Researcher: The target is a MIP18 family-like domain-containing protein from Thermodesulfobacteriota: MQALENLIIQALSKVIDPATGIDVIRMRLIPDANMDKEGNVKIVFRPSSPVCPLAYKLAYDIKRAIKDIEGVKSVAIKVEGFRDAKKLETILGEI

The starting nanobody, numbered sequentially along its chain, is: QVQLQESGGGLVQPGGSLRLSCAASGTISSDDILGWYRQAPGKERELVASIHPGDIALYAESVEGRFTISRDNVKNTLYLQMNSLKPEDTAMYYCRDYDTDSWGQGTQVTVSS

In silico complex, binder last:
């Protein structure tokens, strides 16, 4: 469990916000992340602006980075502090 | 409530291209979120592509690099350009407006040799 959570942080450190050139972990865009024993990952994503269009791409990049980790069965992303949070969550759950 | 009407489907050989259109009865703004879904017989409907504010597009992994979603806010029309079509792309294609939770009636795409 702890080793898999370290893999999550490592994977997300490669996801770069194109506006800043800094990864989403260092920008503190991921206030919470955990994985259960079955490999189901829950991520909280808080974009830097409630209206930034790049939030859609960053959330997608986050999902893909986590989904590629060996042992991950599913990824659920909760979006906070974003105007279209519910719509983005719906799209992320379906794409 | 926005009414949506898809067109542009048809029969095409593998490797071919089609362009789907989704005409909206109301105004589509640059802030709207729109998507294309598809459903093959016996399968669940799946999101293929979505377009977001700033024209940020997201794609299902199975179509990334082959399909392009776009919109024309003057014509109030959403598009899906489908290139390098495969038999597994055969499905009924639907457009969706996430702001009004509206769906079109669908257009059939059949990819067969």
């Amino acid at each position: 469990m702890q080793a898999l959570e370290n893999l999550i942080i490592q994977a997300l450190s490669k996801v770069i916000d194109p506006a800043t050139g800094i990864d989403v972990i260092r920008m503190r865009l991921i206030p919470d992340a955990n994985m259960d024993k079955e490999g189901n990952v829950k991520i909280v994503f808080r974009p830097s602006s409630p209206v930034c269009p790049l939030a859609y791409k960053l959330a997608y990049d986050i999902k893909r980075a986590i989904k590629d980790i060996e042992g991950v069965k599913s990824v659920a992303i909760k979006v906070e502090g974003f105007r279209d949070a519910k719509k983005l969550e719906t799209i992320l759950g379906e794409i | 409530q926005v009414q949506l009407q898809e067109s542009g489907g048809g029969l095409v050989q593998p490797g071919g291209s089609l362009r789907l259109s989704c005409a909206a009865s109301g105004t589509i703004s640059s802030d709207d979120i729109l998507g294309w879904y598809r459903q093959a017989p016996g399968k669940e409907r799946e999101l293929v592509a979505s377009i977001h504010p700033g024209d940020i597009a997201l794609y299902a992994e199975s179509v990334e690099g082959r399909f392009t979603i776009s919109r024309d806010n003057v014509k109030n029309t959403l598009y899906l350009q489908m290139n390098s079509l495969k038999p597994e792309d055969t499905a009924m294609y639907y457009c969706r407006d996430y702001d009004t939770d509206s769906w079109g009636q669908g257009t059939q795409v059949t990819v067969s040799s």

Modeller: Every structure and outcome here is a computed prediction, and no binding has been measured.

Researcher: What does I56->R/L58->Q, in the binder's CDR2, do?

Modeller: It is strongly disfavored by the calculation. In the starting design, our parent, I56 rests on target P53 and L58 on target K57 and Y60. With polar replacements no reliable pose emerges, which suggests this patch needs nonpolar cover.

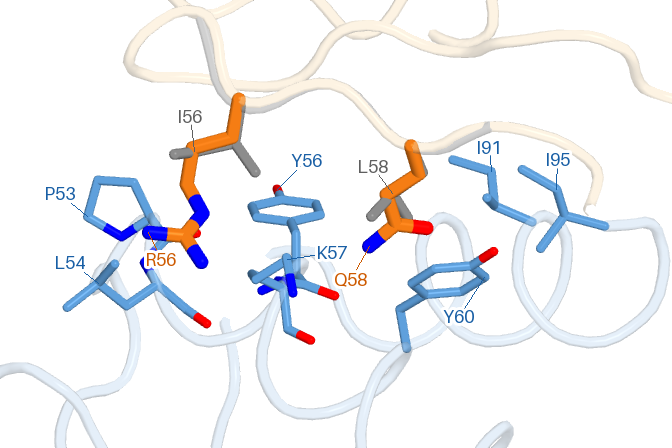
I56->R/L58->Q overlaid on the parent's pose near target P53, K57 and Y60, with old side chains gray, new ones orange and target residues blue. In every panel, a dashed line is a polar contact in that particular model; a bond that most other predictions lack is treated as absent in the text.

Researcher: And L58->I/D99->E?

Modeller: The modelled interaction gets much weaker, with no dependable placement. Isoleucine branches nearer the backbone than leucine, perhaps fitting poorly against target K57 and Y60. Glutamate keeps the charge with which D99, in CDR3, pairs with target K87, but the two effects can't be separated.

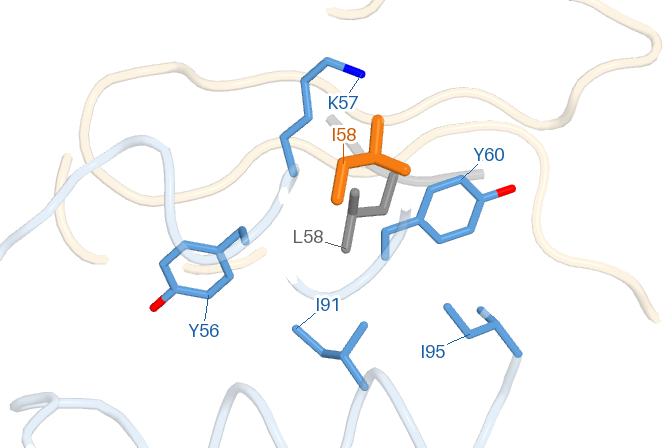
L58->I beside target Y56, K57 and Y60.

Researcher: How does I33->L/Y59->F fare?

Modeller: It is predicted to impair binding. I33, in CDR1, lies against target Y56, D84 and K87, while Y59 hydrogen-bonds to target Y60 through its backbone. The pose becomes uncertain, and those contacts don't explain why such mild changes matter.

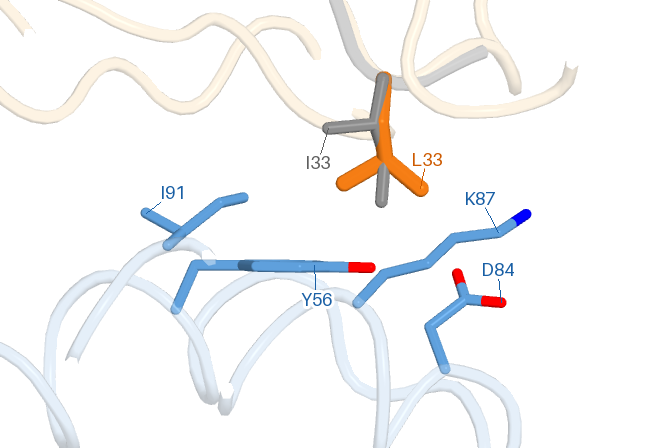
I33->L with target Y56, D84 and K87.

Researcher: What about L58->T/Y59->M?

Modeller: The calculation heavily disfavors it and finds no convincing pose. Methionine could still make the backbone bond, so I suspect the small, polar threonine, which offers target K57 and Y60 less hydrophobic surface.

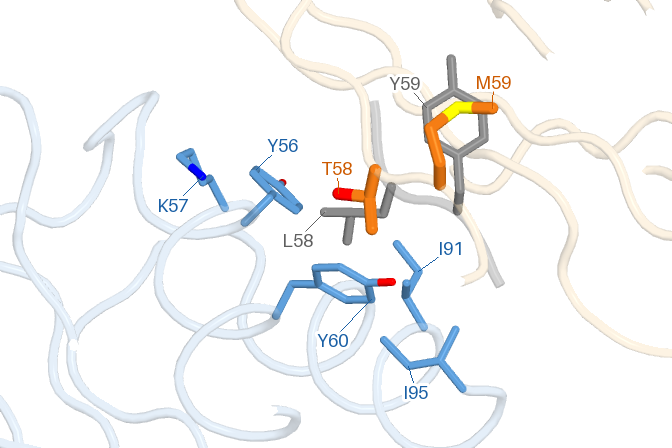
L58->T/Y59->M near target K57 and Y60.

Researcher: And L58->M/Y59->I?

Modeller: The modelled interaction gets stronger, and this candidate becomes the parent. M58 gives up target K57, keeps Y60 and reaches Y56, L92 and I95, plausibly because its flexible, unbranched chain extends between the helices. I59 retains the backbone bond. Binder P53 gains contact with target P53, and binder I56 with target Y56, although binder R96 loses its salt bridge to target E94. Neither mutation can take sole credit.

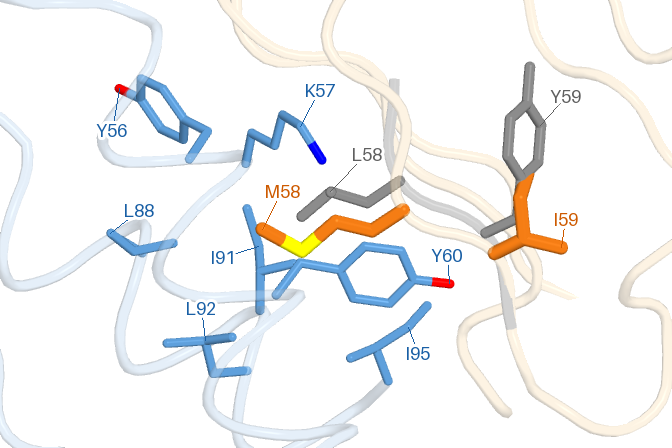
L58->M/Y59->I among target Y56, Y60, L92 and I95.

Researcher: What happens with P53->W/I59->M in CDR2?

Modeller: Predicted binding is severely impaired, and the pose is unresolved. The binder's proline sits against target P53 and Y56, where tryptophan may be too bulky. Position 59 bonds through its backbone, so methionine's part is unclear.

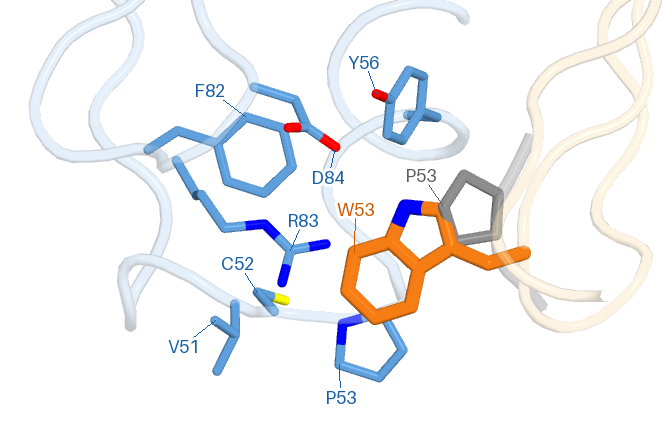
P53->W near target P53 and Y56.

Researcher: And P53->Y/M58->V?

Modeller: That is sharply disfavored too, without a trustworthy pose. Tyrosine replaces the compact proline that meets target P53 and Y56, and valine is probably too short to span target Y56, Y60, L92 and I95 as methionine does.

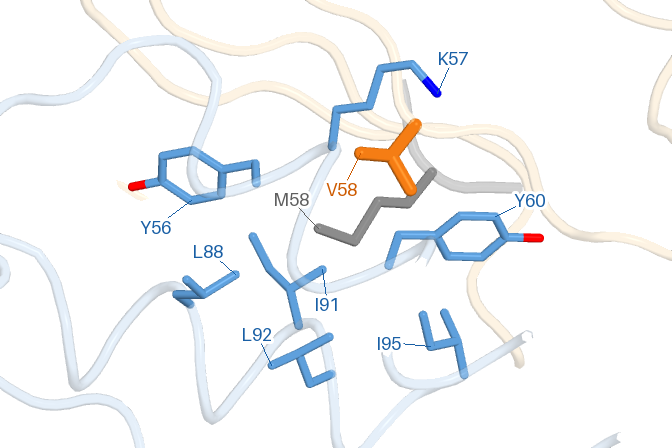
M58->V facing target Y56, Y60, L92 and I95.

Researcher: What comes of I33->F/D99->A?

Modeller: A much weaker modelled interaction, with no settled arrangement. Alanine cannot form the salt bridge to target K87, and phenylalanine may crowd the spot that I33 fills beside target Y56 and K87.

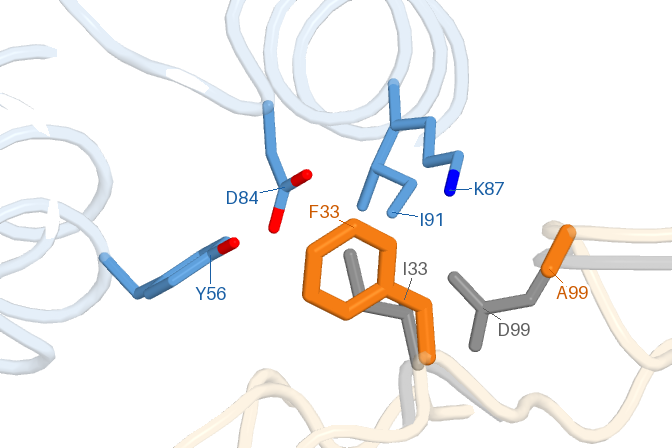
I33->F/D99->A overlaid on the parent's pose near target Y56, D84 and K87.

Researcher: How about H52->R/P53->T in CDR2?

Modeller: The calculation strongly disfavors it and can't place the binder reliably. H52 nestles against target Y56 and I91, a largely nonpolar site that may not suit a long, charged arginine. Losing proline could also loosen the loop.

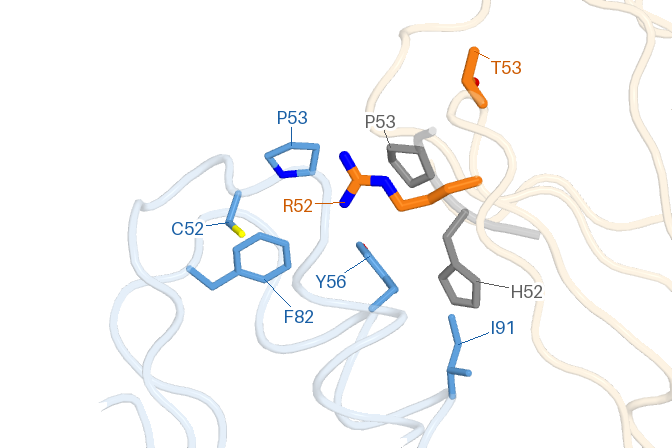
H52->R/P53->T near target P53, Y56 and I91.

Researcher: And I33->M/H52->Y?

Modeller: It is predicted to impair binding greatly, again leaving the pose in doubt. Both parent residues touch target Y56, and a longer chain and a larger ring may not fit there together.

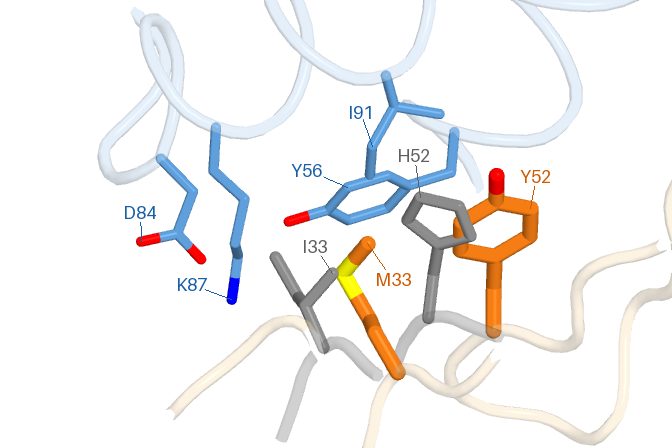
I33->M/H52->Y around target Y56, K87 and I91.

Researcher: What does Y98->F/D99->S do in CDR3?

Modeller: The modelled interaction weakens. F98 still lies on target I91, as tyrosine does, but neutral S99 only grazes target K87, so the lost salt bridge is the likelier cause. Binder I33, Y37 and P53 also lose their packing against target Y56, E94 and P53, respectively.

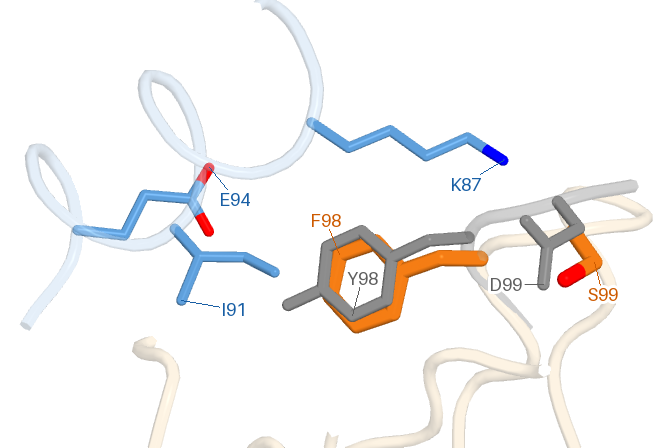
Y98->F/D99->S with target K87, I91 and E94.

Researcher: And I33->T/I56->F?

Modeller: Predicted binding is essentially unchanged, so the parent stays. T33 leaves target Y56 but adds a hydrogen bond to its contact with K87. F56 keeps target Y56 and K57 and adds Y60. The binder's R96 salt bridge returns while the contact between the two prolines goes, so gains and losses may cancel.

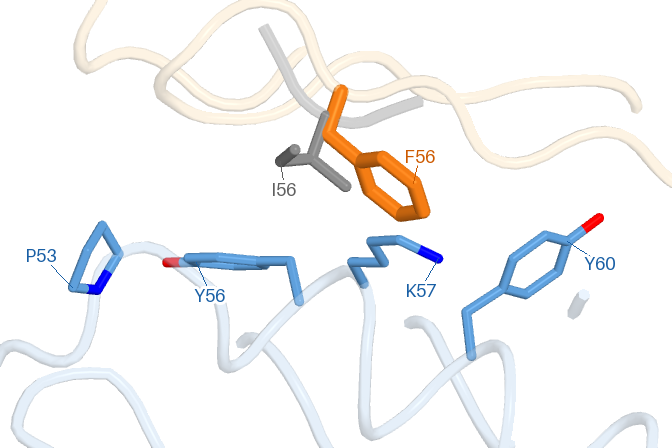
I56->F against target Y56, K57 and Y60.

Researcher: What about I33->T/D99->E?

Modeller: This is favored by the calculation and becomes the parent. T33 again trades target Y56 for a hydrogen bond to K87, and E99 keeps the salt bridge to that lysine. A hydroxyl and a longer acidic chain may together suit its charged tip, though neither mutation appears alone.

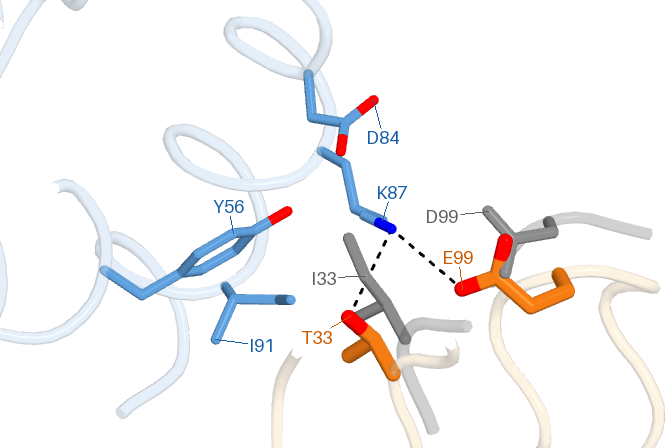
I33->T/D99->E near target Y56 and K87.

Researcher: How does A57->L/R96->V, in CDR2 and CDR3, fare?

Modeller: The modelled interaction gets far weaker. Binder residue 57 only brushes target Y60 either way, and R96's marginal touch on target E94 disappears with valine. These contacts don't account for so large a drop.

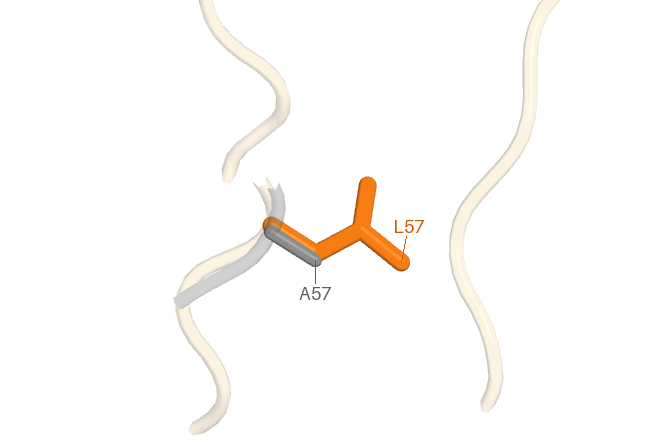
A57->L, with no target residue close enough to be drawn.

Researcher: And T33->G/Y98->W?

Modeller: It is strongly disfavored. Glycine has no side chain to hydrogen-bond with target K87 and makes no lasting contact. W98 stays on target I91, but framework Y37 stops packing against target E94, possibly disturbed by the larger ring.

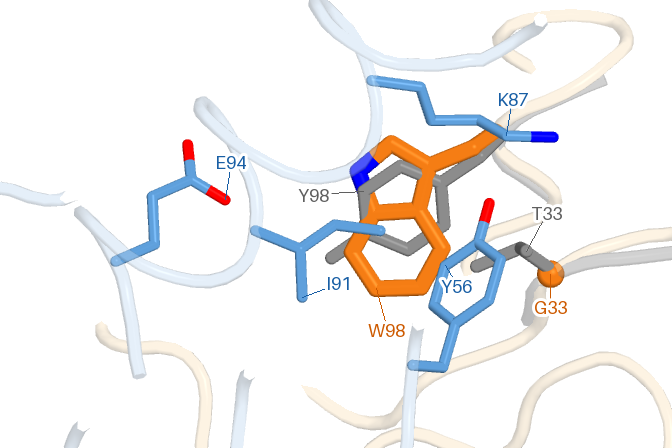
T33->G/Y98->W near target K87, I91 and E94.

Researcher: What happens with H52->F/M58->L?

Modeller: Predicted binding suffers badly, and no clear pose remains. Leucine at 58 lacks methionine's contacts with target L92 and I95 in the starting design, and may miss them here. Phenylalanine puts a larger ring, without histidine's polar nitrogens, beside target Y56 and I91.

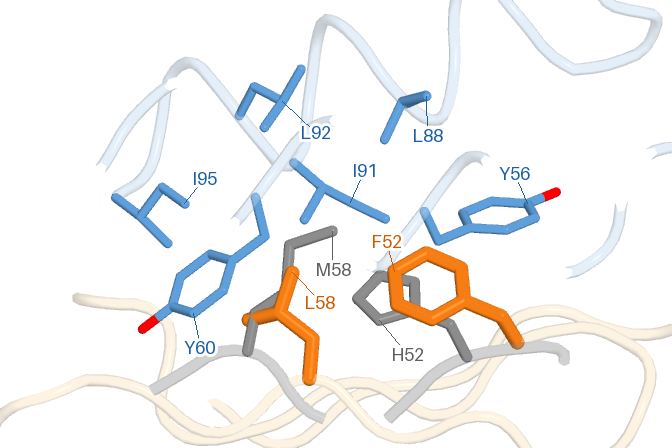
H52->F/M58->L among target Y56, I91, L92 and I95.

Researcher: And S50->T/P53->R in CDR2?

Modeller: The calculation disfavors it. Binder residue 50 hardly meets target I91 either way. Arginine only skims target V51 and P53, where proline sits snugly on P53 and Y56, so lost packing is the likelier explanation.

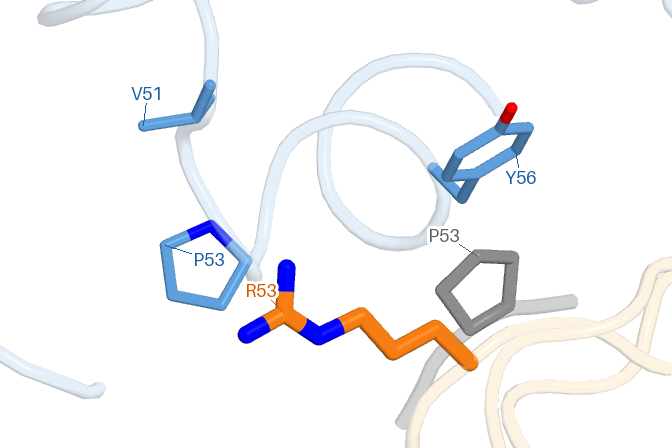
P53->R near target V51, P53 and Y56.

Researcher: What about H52->R/I56->Y?

Modeller: The modelled interaction is much weaker, with no credible pose. Arginine again replaces the histidine on target Y56 and I91, and tyrosine replaces the isoleucine on target Y56 and K57. Since an earlier candidate accommodates phenylalanine at 56, arginine is the stronger suspect.

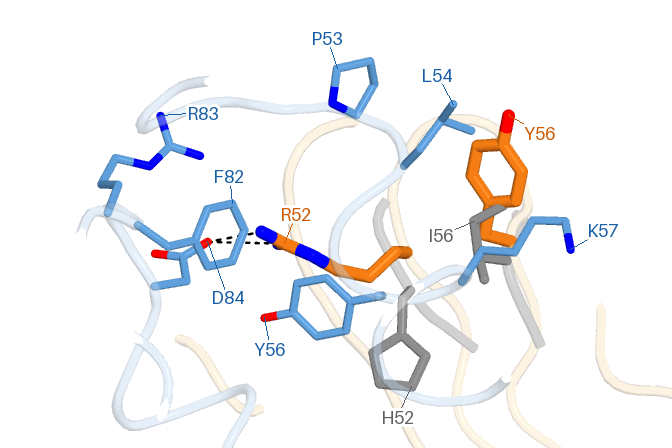
H52->R/I56->Y near target P53, Y56 and K57.

Researcher: Which design comes out best overall?

Modeller: The one carrying I33->T/L58->M/Y59->I/D99->E. Its predicted binding is far better than the start's, though the modelled interface is only moderately certain. Its sequence is: QVQLQESGGGLVQPGGSLRLSCAASGTISSDDTLGWYRQAPGKERELVASIHPGDIAMIAESVEGRFTISRDNVKNTLYLQMNSLKPEDTAMYYCRDYETDSWGQGTQVTVSS

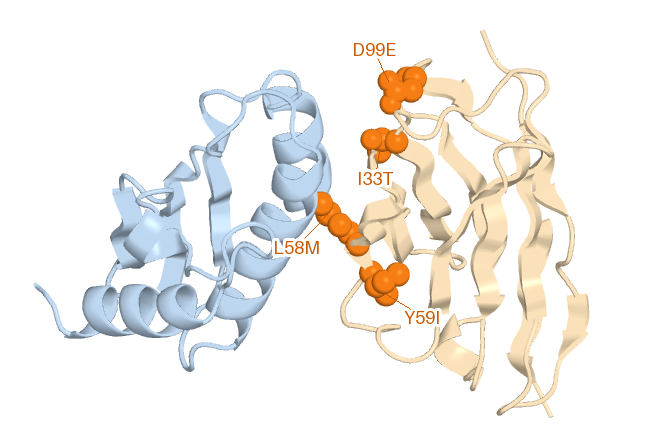
The final complex, target pale blue and binder pale orange, with side chains that differ from the start as orange spheres.

Researcher: So what does this target want from a binder?

Modeller: The predictions favor close cover of its helical face, with polar partners around the edge. At binder 58 they favor a long, flexible, nonpolar methionine spanning target Y56, Y60, L92 and I95. Compact H52 and P53 and a hydrophobic residue at 56 surround target Y56, and Y98 covers target I91. Position 59 bonds to target Y60 through its backbone. Target K87 is best served by a small hydroxyl side chain at 33 and an acid at 99. In the framework, Y37 and L47 meet target E94, L47 also touches I95, and E64 pairs with target R64.

The predictions disfavor candidates with short, branched or polar replacements at 58, larger residues at 52 or 53, arginine at 56, or no charge at 99. Because the mutations all come in pairs, each single-position preference is an inference.